The target was a type II toxin-antitoxin system YafQ family toxin.

Target sequence: MAKPEKTQKRADRPKQCAQTSEFKKSWDRFNRAGRRDMNDVRNVMAMLFLGQQLPAEYLDHALTGDWSGFRECHIGGDFLMIYENTRPDLITFVDLGSHSELFK

Starting nanobody (VHH) sequence, numbered sequentially along the chain: QVQLQESGGGLVQAGGSLRLSCAASERIDNLVYVGWYRQAPGKEREFVATIVDDGSIYYADSVKGRFTISRDNAKNTVYLQMNSLKPEDTAVYYCAALLYRDRRYKRYWGQGTQVTVSS

A model of the two together, with the target as the first chain:
């Protein structure tokens, strides 16, 4: 039998992505400074909105205390991203910065 | 402290409409996002609709085309217009806001309002 024509299943919808104004400001600041490769941030963002688990070197983890409900990962060195996963299908990129910039 | 209070819930027949309101106790400056979430019995809380501070609006796929989120900044109020309601929409609906104040992000939740859709 020839390959049956399958009804095309609707693909699982990817996560919707939101960016806060603080994330956009921080992005612009780091991009203009030129000391960081912003493609490293894009790669992490892509893995997150595709629902992939980040490799262990990114030290991805849930924050606690006043930051409960947020996650942090290490883009590289002292360069961190704060984000929030909101089920079922929204990810919000909240901020970028060094540890001292983000956590005082 | 910001306090959020939902109203407008109730019992409605399938196919009907409800409008939920979420009033803030003070002017919400430095808003990062505000939105609606819901939790049905025995299920995890899920997002329904969100307005982000750049004006972008997001809906869960299950409500897209039927629900509309909006804000009235003069009244410090966020609305959820719910049309074409289904029994599956039965849940406690919560308003939530994320604010950036004093270099900190803080999330506020309302107490919730029950929506029950009967067939």
């Amino acid at each position: 039998m020839a390959k049956p024509e399958k009804t095309q299943k609707r693909a699982d919808r990817p996560k919707q992505c939101a960016q806060t104004s603080e994330f956009k400001k921080s992005w612009d600041r780091f991009n203009r400074a030129g000391r960081r490769d912003m493609n490293d941030v894009r790669n992490v963002m892509a893995m997150l909105f595709l629902g992939q688990q980040l490799p262990a070197e990114y030290l991805d983890h849930a924050l606690t205390g006043d930051w409960s409900g947020f996650r942090e990962c290490h883009i590289g060195g002292d360069f961190l991203m704060i984000y929030e996963n909101t089920r079922p299908d929204l990810i919000t990129f909240v901020d970028l910065g060094s540890h001292s910039e983000l956590f005082k | 402290q910001v306090q959020l209070q939902e109203s407008g819930g109730g019992l409605v027949q399938a196919g009907g409409s409800l409008r939920l309101s979420c009033a803030a106790s003070e002017r919400i400056d430095n808003l990062v996002y505000v939105g609606w979430y819901r939790q049905a019995p025995g299920k995890e809380r899920e997002f329904v609709a969100t307005i982000v501070d750049d004006g972008s609006i997001y809906y869960a796929d299950s409500v897209k085309g039927r629900f509309t989120i909006s804000r009235d900044n003069a009244k410090n109020t966020v609305y959820l217009q719910m049309n074409s309601l289904k029994p599956e929409d039965t849940a406690v609906y919560y308003c939530a806001a994320l604010l950036y104040r004093d270099r900190r992000y803080k999330r506020y939740w309302g107490q919730g309002t029950q929506v029950t859709v009967s067939s």

All structures and outcomes below reflect a computational prediction of the interface, and none was measured in the laboratory.

## Round 1

With D54G+Y100R, predicted affinity for the target was greatly lowered relative to the starting sequence, which remained the parent. In that parent, binder Asp54 in CDR2 formed a salt bridge with target Lys24, and binder Tyr100 in CDR3 lay against target Glu22. The variant could not be placed reliably on the target, and the effects of the two substitutions could not be separated.

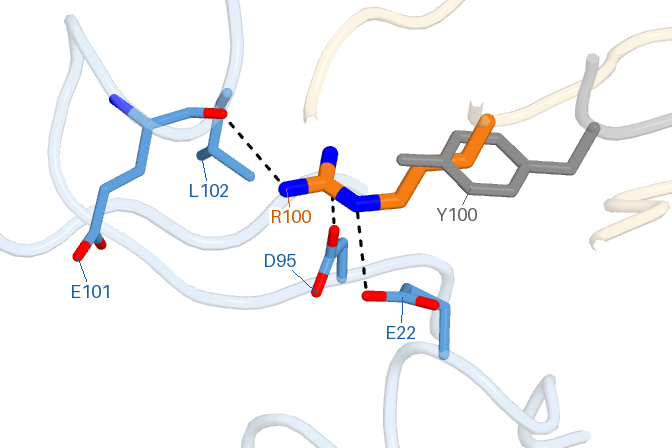
Y100R is shown with target Glu22, Asp95, Glu101 and Leu102, with the old side chain in gray, the new one in orange and target residues in blue. Throughout, dashed lines are the polar contacts of just the one model drawn; a bond that most other predictions lack is treated as absent in the text.

## Round 2

Given V32S+R107H, computed binding dropped sharply. Binder Val32 in CDR1 had rested on target Thr20, and binder Arg107 in CDR3 had paired with target Glu84. Serine offers less nonpolar surface, and histidine is shorter than arginine and mostly uncharged, so either substitution might explain why no dependable binding mode emerged.

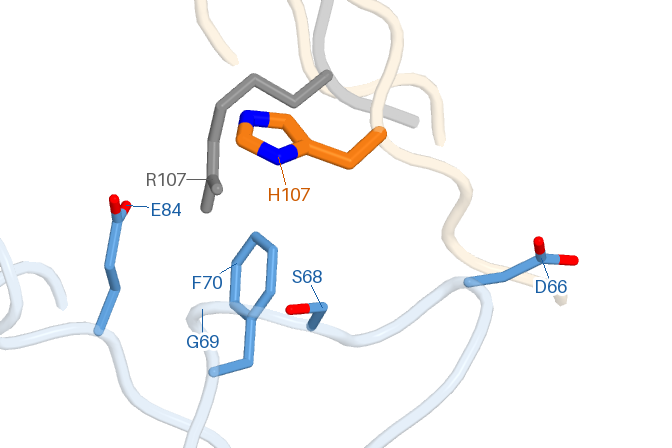
R107H is shown with target Asp66, Ser68, Gly69, Phe70 and Glu84.

## Round 3

The Y33F+R104D variant was expected to bind far less tightly than the parent sequence. Phenylalanine lacks the hydroxyl through which binder Tyr33 in CDR1 had hydrogen-bonded to target Glu84. In CDR3, aspartate reversed the charge of Arg104, the salt-bridge partner of target Asp66. Either loss could have mattered, but the modelled complex was too uncertain to show new contacts.

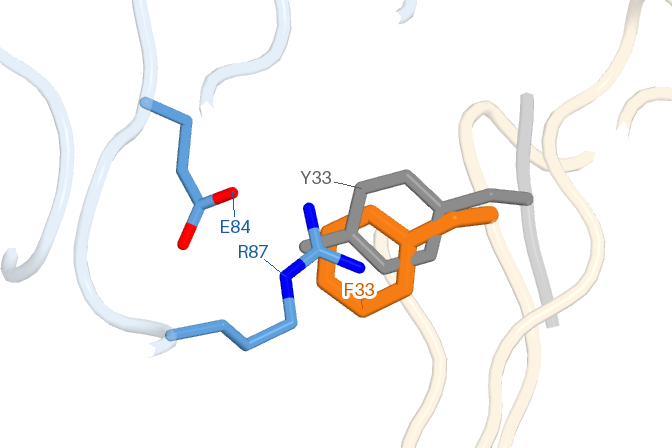
Y33F is shown beside target Glu84 and Arg87.

## Round 4

For Y100S+R107M, modelled affinity was much lower than that of the parent sequence, and no reliable complex was obtained. Serine removed the binder ring that had lain against target Glu22. Methionine kept much of the length of binder Arg107 but not the charge needed to pair with target Glu84. Neither substitution could be blamed alone.

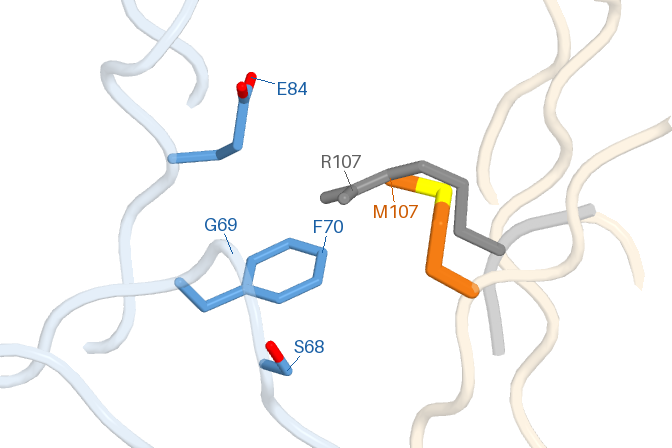
R107M is shown with target Ser68, Gly69, Phe70 and Glu84.

## Round 5

With R107A alone, predicted binding fell steeply, and the starting sequence was again retained. Truncating binder Arg107 removed its salt bridge to target Glu84 and left the binder without a well-defined position. This suggested that the arginine was an anchor, and that its loss could have been enough to account for rounds 2 and 4.

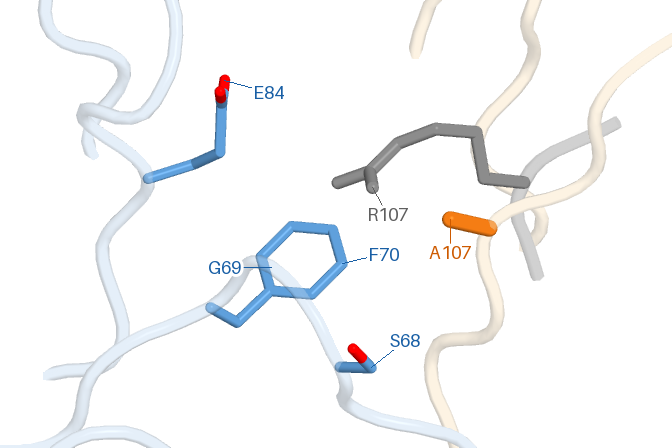
R107A is shown with target Ser68, Gly69, Phe70 and Glu84.

## Round 6

The Y33K+V52I variant was predicted to bind more tightly and became the parent sequence. Where binder Tyr33 had made a hydrogen bond to target Glu84, Lys33 formed a salt bridge and also hydrogen-bonded to target Thr92. In CDR2, Val52 had only grazed target Ala18 and Gln19, whereas the larger Ile52 packed against Ala18. A backbone hydrogen bond from binder Arg45 to target Arg87 was lost. Better charge pairing and closer packing plausibly outweighed that loss, although their shares were unresolved.

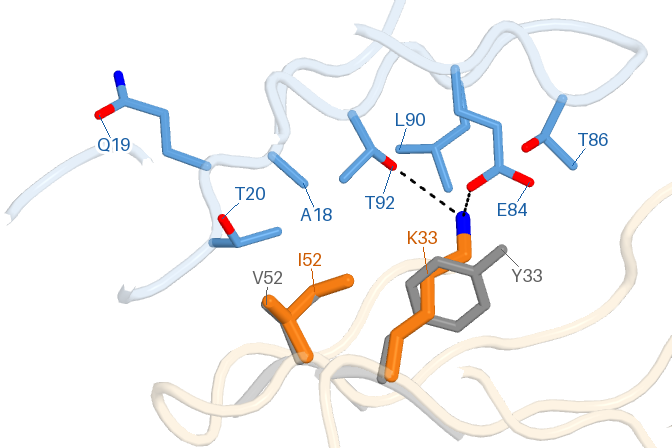
Y33K+V52I is shown with target residues including Ala18, Gln19, Glu84 and Thr92.

## Round 7

Y58S greatly lowered computed affinity relative to the parent sequence. Binder Tyr58 in CDR2 had covered target Gln16, Cys17, Ala18 and Leu90 and hydrogen-bonded to the Cys17 backbone. The variant had no trustworthy placement, probably because serine, despite its hydroxyl, is too small to span these strand residues.

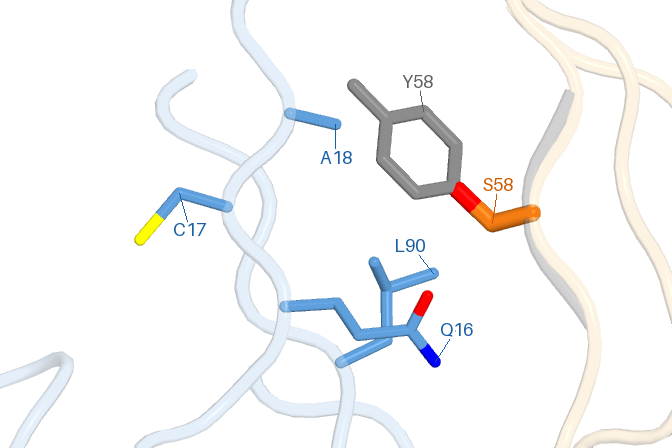
Y58S is shown with target Gln16, Cys17, Ala18 and Leu90, with the variant superimposed on the parent pose.

## Round 8

Given L98F, modelled binding dropped, and the substitution was not kept. Binder Leu98 in CDR3 had packed against target Phe70; Phe98 retained that contact and also reached target Val94. The contacts did not explain the decline, although a rigid ring may fit this hydrophobic patch less comfortably than leucine.

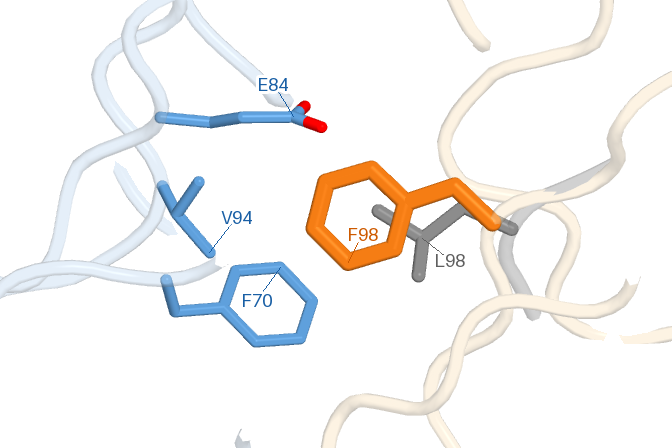
L98F is shown with target Phe70, Glu84 and Val94.

## Round 9

The K33Y+I57T variant was expected to bind much more weakly than the parent sequence, and its orientation on the target was unresolved. Restoring tyrosine removed the binder lysine that had engaged target Glu84 and Thr92. Binder Ile57 in CDR2 had made no consistent target contact, so the lysine was the more obvious loss, but an indirect effect of Thr57 could not be excluded.

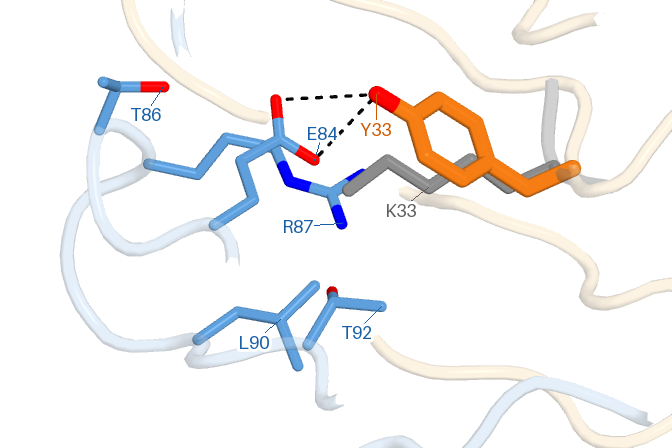
K33Y is shown with target Glu84, Thr86, Arg87, Leu90 and Thr92.

## Round 10

With T50S, predicted affinity was lowered substantially, and no credible complex emerged. Binder Thr50 in CDR2 had only brushed target Leu90, so its contacts did not account for so large an effect. The branched side chain may have helped hold neighbouring binder residues in place.

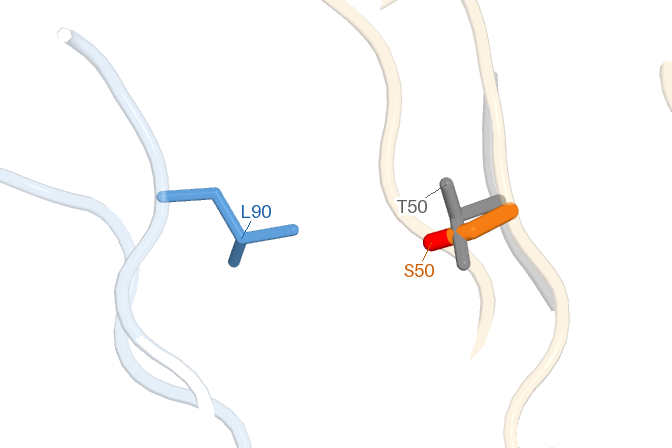
T50S is shown beside target Leu90.

## Round 11

Given D53S+Y105P, computed binding fell far below that of the parent sequence. Binder Asp53 in CDR2 had hydrogen-bonded to the side chain and backbone of target Ser21, whereas Ser53 merely skimmed target Gln19 and Ser21. In CDR3, Pro105 kept the packing of Tyr105 against target Trp67 and Phe70 but lost its contact with Val94 and its hydrogen bond to Asp95.

The binder shifted, and its Tyr100 took up contacts with target Trp67, Val94 and Asp95. Meanwhile, binder Lys33 lost its hydrogen bond to target Thr92, and framework Tyr37 and Glu44 lost packing against target Thr86 and Arg87, respectively. This round alone could not apportion the effect.

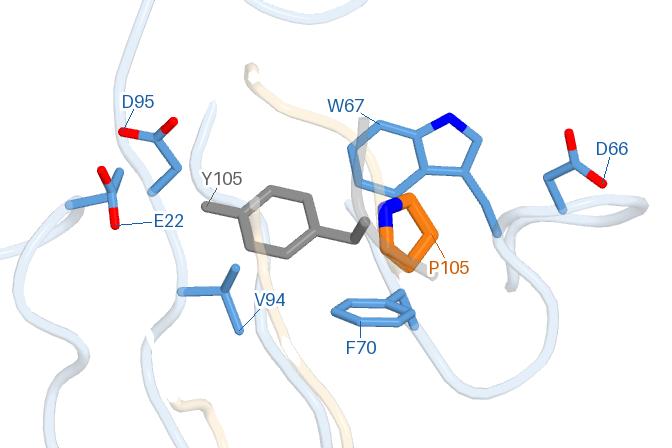
Y105P is shown with target residues including Trp67, Phe70, Val94 and Asp95.

## Round 12

The D53K variant was predicted to bind far less tightly than the parent sequence and could not be positioned with any certainty. Binder Asp53 had fitted closely against target Ser21, at the start of a helix. A long, positively charged side chain probably could not reproduce those short-range hydrogen bonds.

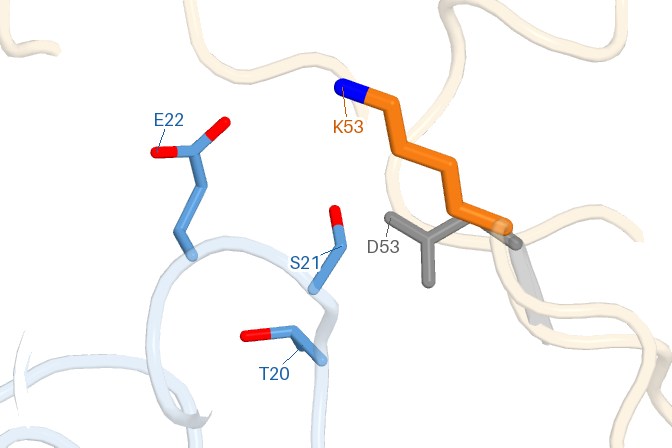
D53K is shown with target Thr20, Ser21 and Glu22.

## Round 13

For D53Y, modelled affinity was greatly reduced. The hydrogen bonds from binder Asp53 to target Ser21 disappeared, and the binder adopted a different pose in which Tyr53 lay against target Arg87. Together with round 12, this suggested that the site beside target Ser21 had little room for a large side chain.

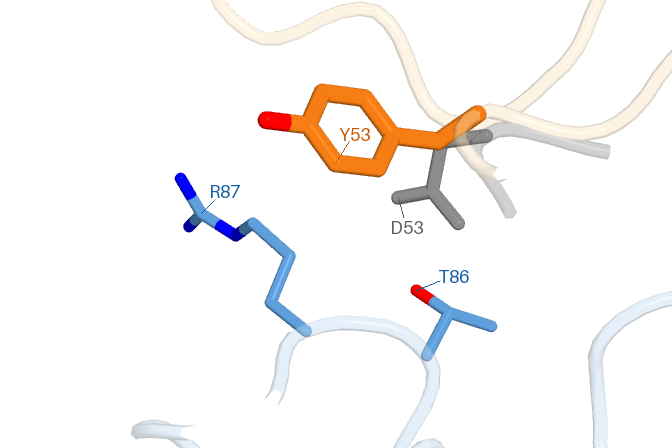
D53Y is shown with target Thr86 and Arg87, with the parent binder superimposed on the variant pose.

## Round 14

With D54S+Y105P, predicted binding dropped steeply, leaving the round 6 design as the parent sequence. Binder Ser54 made only glancing contact with target Gln19 and Lys24, in place of the Asp54 salt bridge to Lys24. Binder Pro105 again retained target Trp67 and Phe70 but lost Val94 and Asp95.

The pose shifted, bringing binder Tyr100 onto target Trp67 and Val94, with the same losses at target Thr92, Thr86 and Arg87 as in round 11. The recurring pattern pointed to the shared proline, which restricts the backbone and has neither an aromatic ring nor a hydroxyl.

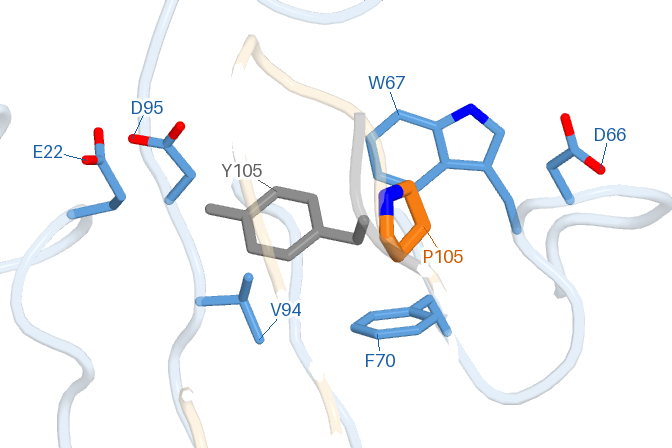
Y105P is shown with target Glu22, Asp66, Trp67, Phe70, Val94 and Asp95.

## Round 15

The D53S variant was expected to bind more tightly and became the parent sequence. Like aspartate, binder Ser53 hydrogen-bonded to target Ser21, but it also bonded to target Glu22. Binder Val32 gained packing against target Glu22, binder Ile52 reached target Thr20, and the binder Asp54 backbone bonded to target Ser21, while binder Tyr105 lost contact with target Phe70.

A small, neutral side chain may have let the loop settle nearer the acidic target Glu22. Because D53S was favorable alone, the decline in round 11 probably depended on Y105P.

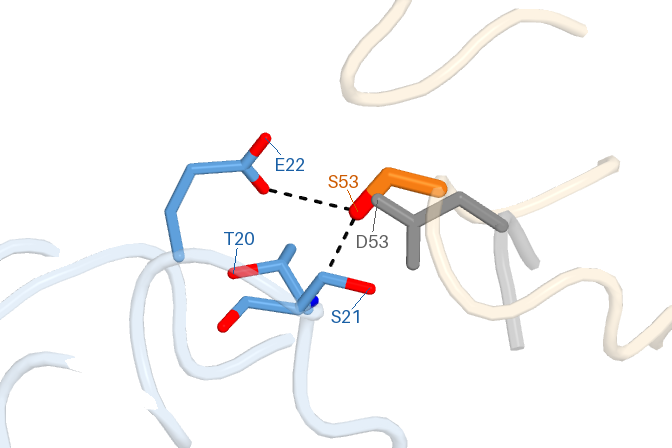
D53S is shown with target Thr20, Ser21 and Glu22.

## Round 16

K33S+I52V left computed affinity far below that of the parent sequence, with no reliable binding mode. Binder Lys33 had engaged target Glu84 and Thr92, and binder Ile52 had packed against target Ala18 and Thr20. Both replacements were shorter, and serine also lacked the charge. The result agreed with round 6 but again did not separate the two positions.

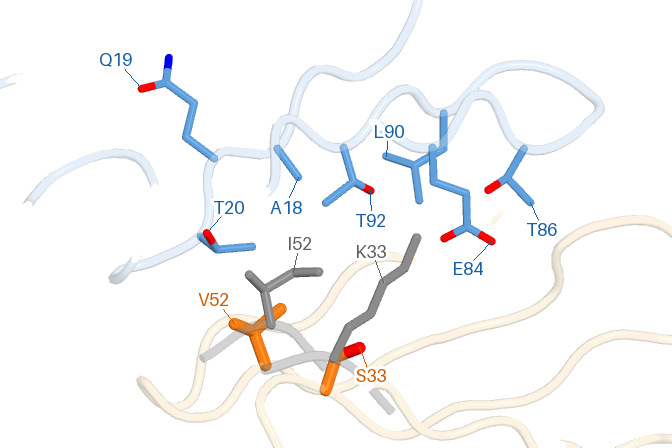
K33S+I52V is shown with target residues including Ala18, Thr20, Glu84 and Thr92, with the variant superimposed on the parent pose.

## Round 17

Given S53D+Y100S, predicted binding rose, and both substitutions were carried forward. Binder Asp53 resumed its earlier contacts with target Ser21, and the contacts gained in round 15 were lost. Neither Tyr100 in the parent nor Ser100 in the variant touched the target consistently. Nearby in CDR3, however, Arg103 gained packing and a salt bridge with target Glu22, despite approaching the like-charged target Arg29.

This variant differed from the round 6 design only by Y100S, so its advantage over that design could be assigned to the serine. The effect was presumably indirect, with removal of the ring giving binder Arg103 access to target Glu22.

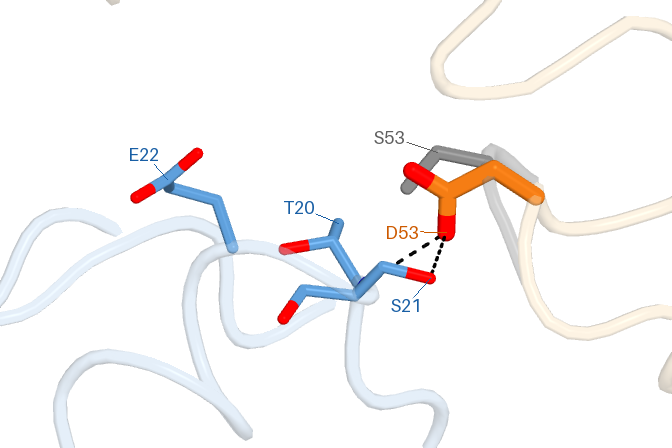
S53D is shown with target Thr20, Ser21 and Glu22.

## Round 18

The K33L+R103Y variant was predicted to bind less tightly than the parent sequence and was not retained. Binder Leu33 packed against target Phe70, replacing the lysine's polar contacts with target Glu84 and Thr92. Binder Arg103 had formed salt bridges with target Glu22 and Asp95 and a hydrogen bond to the Leu96 backbone, whereas Tyr103 found no lasting partner. New contacts, including a hydrogen bond from binder Arg101 to target Ser26, apparently did not make up for the lost charge pairing.

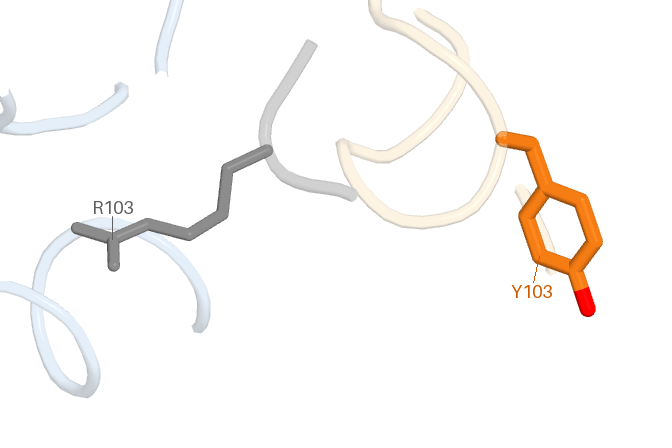
R103Y is shown with the parent binder superimposed on the variant pose and no target residue near enough to be drawn.

## Round 19

With R103G+R104W, modelled affinity was greatly lowered, and the parent sequence was kept. Binder Gly103 lost the arginine's salt bridges to target Glu22 and Asp95 and only grazed target Trp67, Leu102 and Lys104. Binder Arg104 had made marginal contact with target Lys104, while Trp104 lay against target Asp66. Loss of binder Arg103 was a plausible cause, but added loop flexibility or the bulky tryptophan could also have contributed.

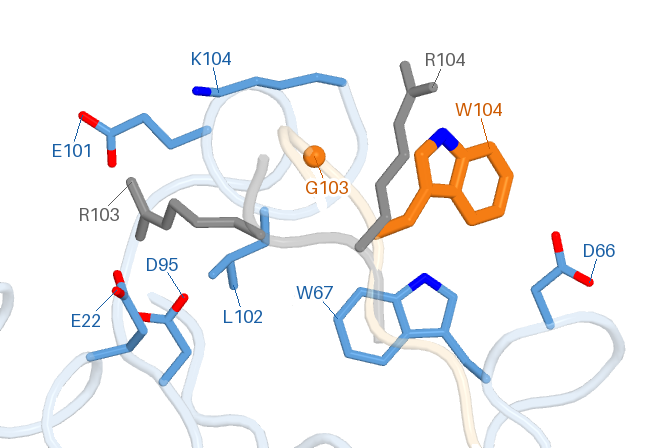
R103G+R104W is shown with target residues including Glu22, Asp66, Trp67, Asp95 and Lys104.

## Final design and target preferences

The best design overall came from round 17. It differed from the starting sequence by Y33K+V52I+Y100S and was predicted to bind far more tightly, with a confidently modelled interface.

Final sequence: QVQLQESGGGLVQAGGSLRLSCAASERIDNLVKVGWYRQAPGKEREFVATIIDDGSIYYADSVKGRFTISRDNAKNTVYLQMNSLKPEDTAVYYCAALLSRDRRYKRYWGQGTQVTVSS

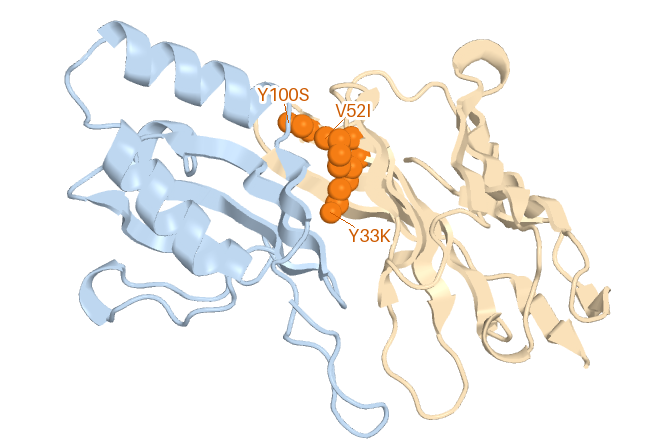
The whole final complex is shown with the target in pale blue, the binder in pale orange and the side chains that differ from the start as orange spheres.

The predictions favored long, positively charged binder side chains facing the target's acidic residues: Lys33 and Arg107 at target Glu84, and Arg103 at target Glu22 and Asp95. Of these, only Arg107 was tested alone. They also favored tyrosines that both packed and hydrogen-bonded, with binder Tyr58 on target Gln16 to Ala18 and, on less direct evidence, binder Tyr105 at target Trp67, Phe70, Val94 and Asp95.

Elsewhere on the binder, the preferred residues were leucine at 98, threonine at 50, isoleucine at 52 in combination with Lys33, and a small hydrogen-bonding aspartate or serine at 53. Serine was favored at 100 with Lys33 and Arg107 in place. Binder Asp54 paired with target Lys24, and framework Tyr37, Glu44 and Phe47 met the target around Thr86 and Arg87, although their individual contributions were not established.

The predictions disfavored removing the paired positive charges, shrinking binder Tyr58 or Thr50, and introducing a large residue at binder position 53, phenylalanine at 98 or, most likely, proline at 105.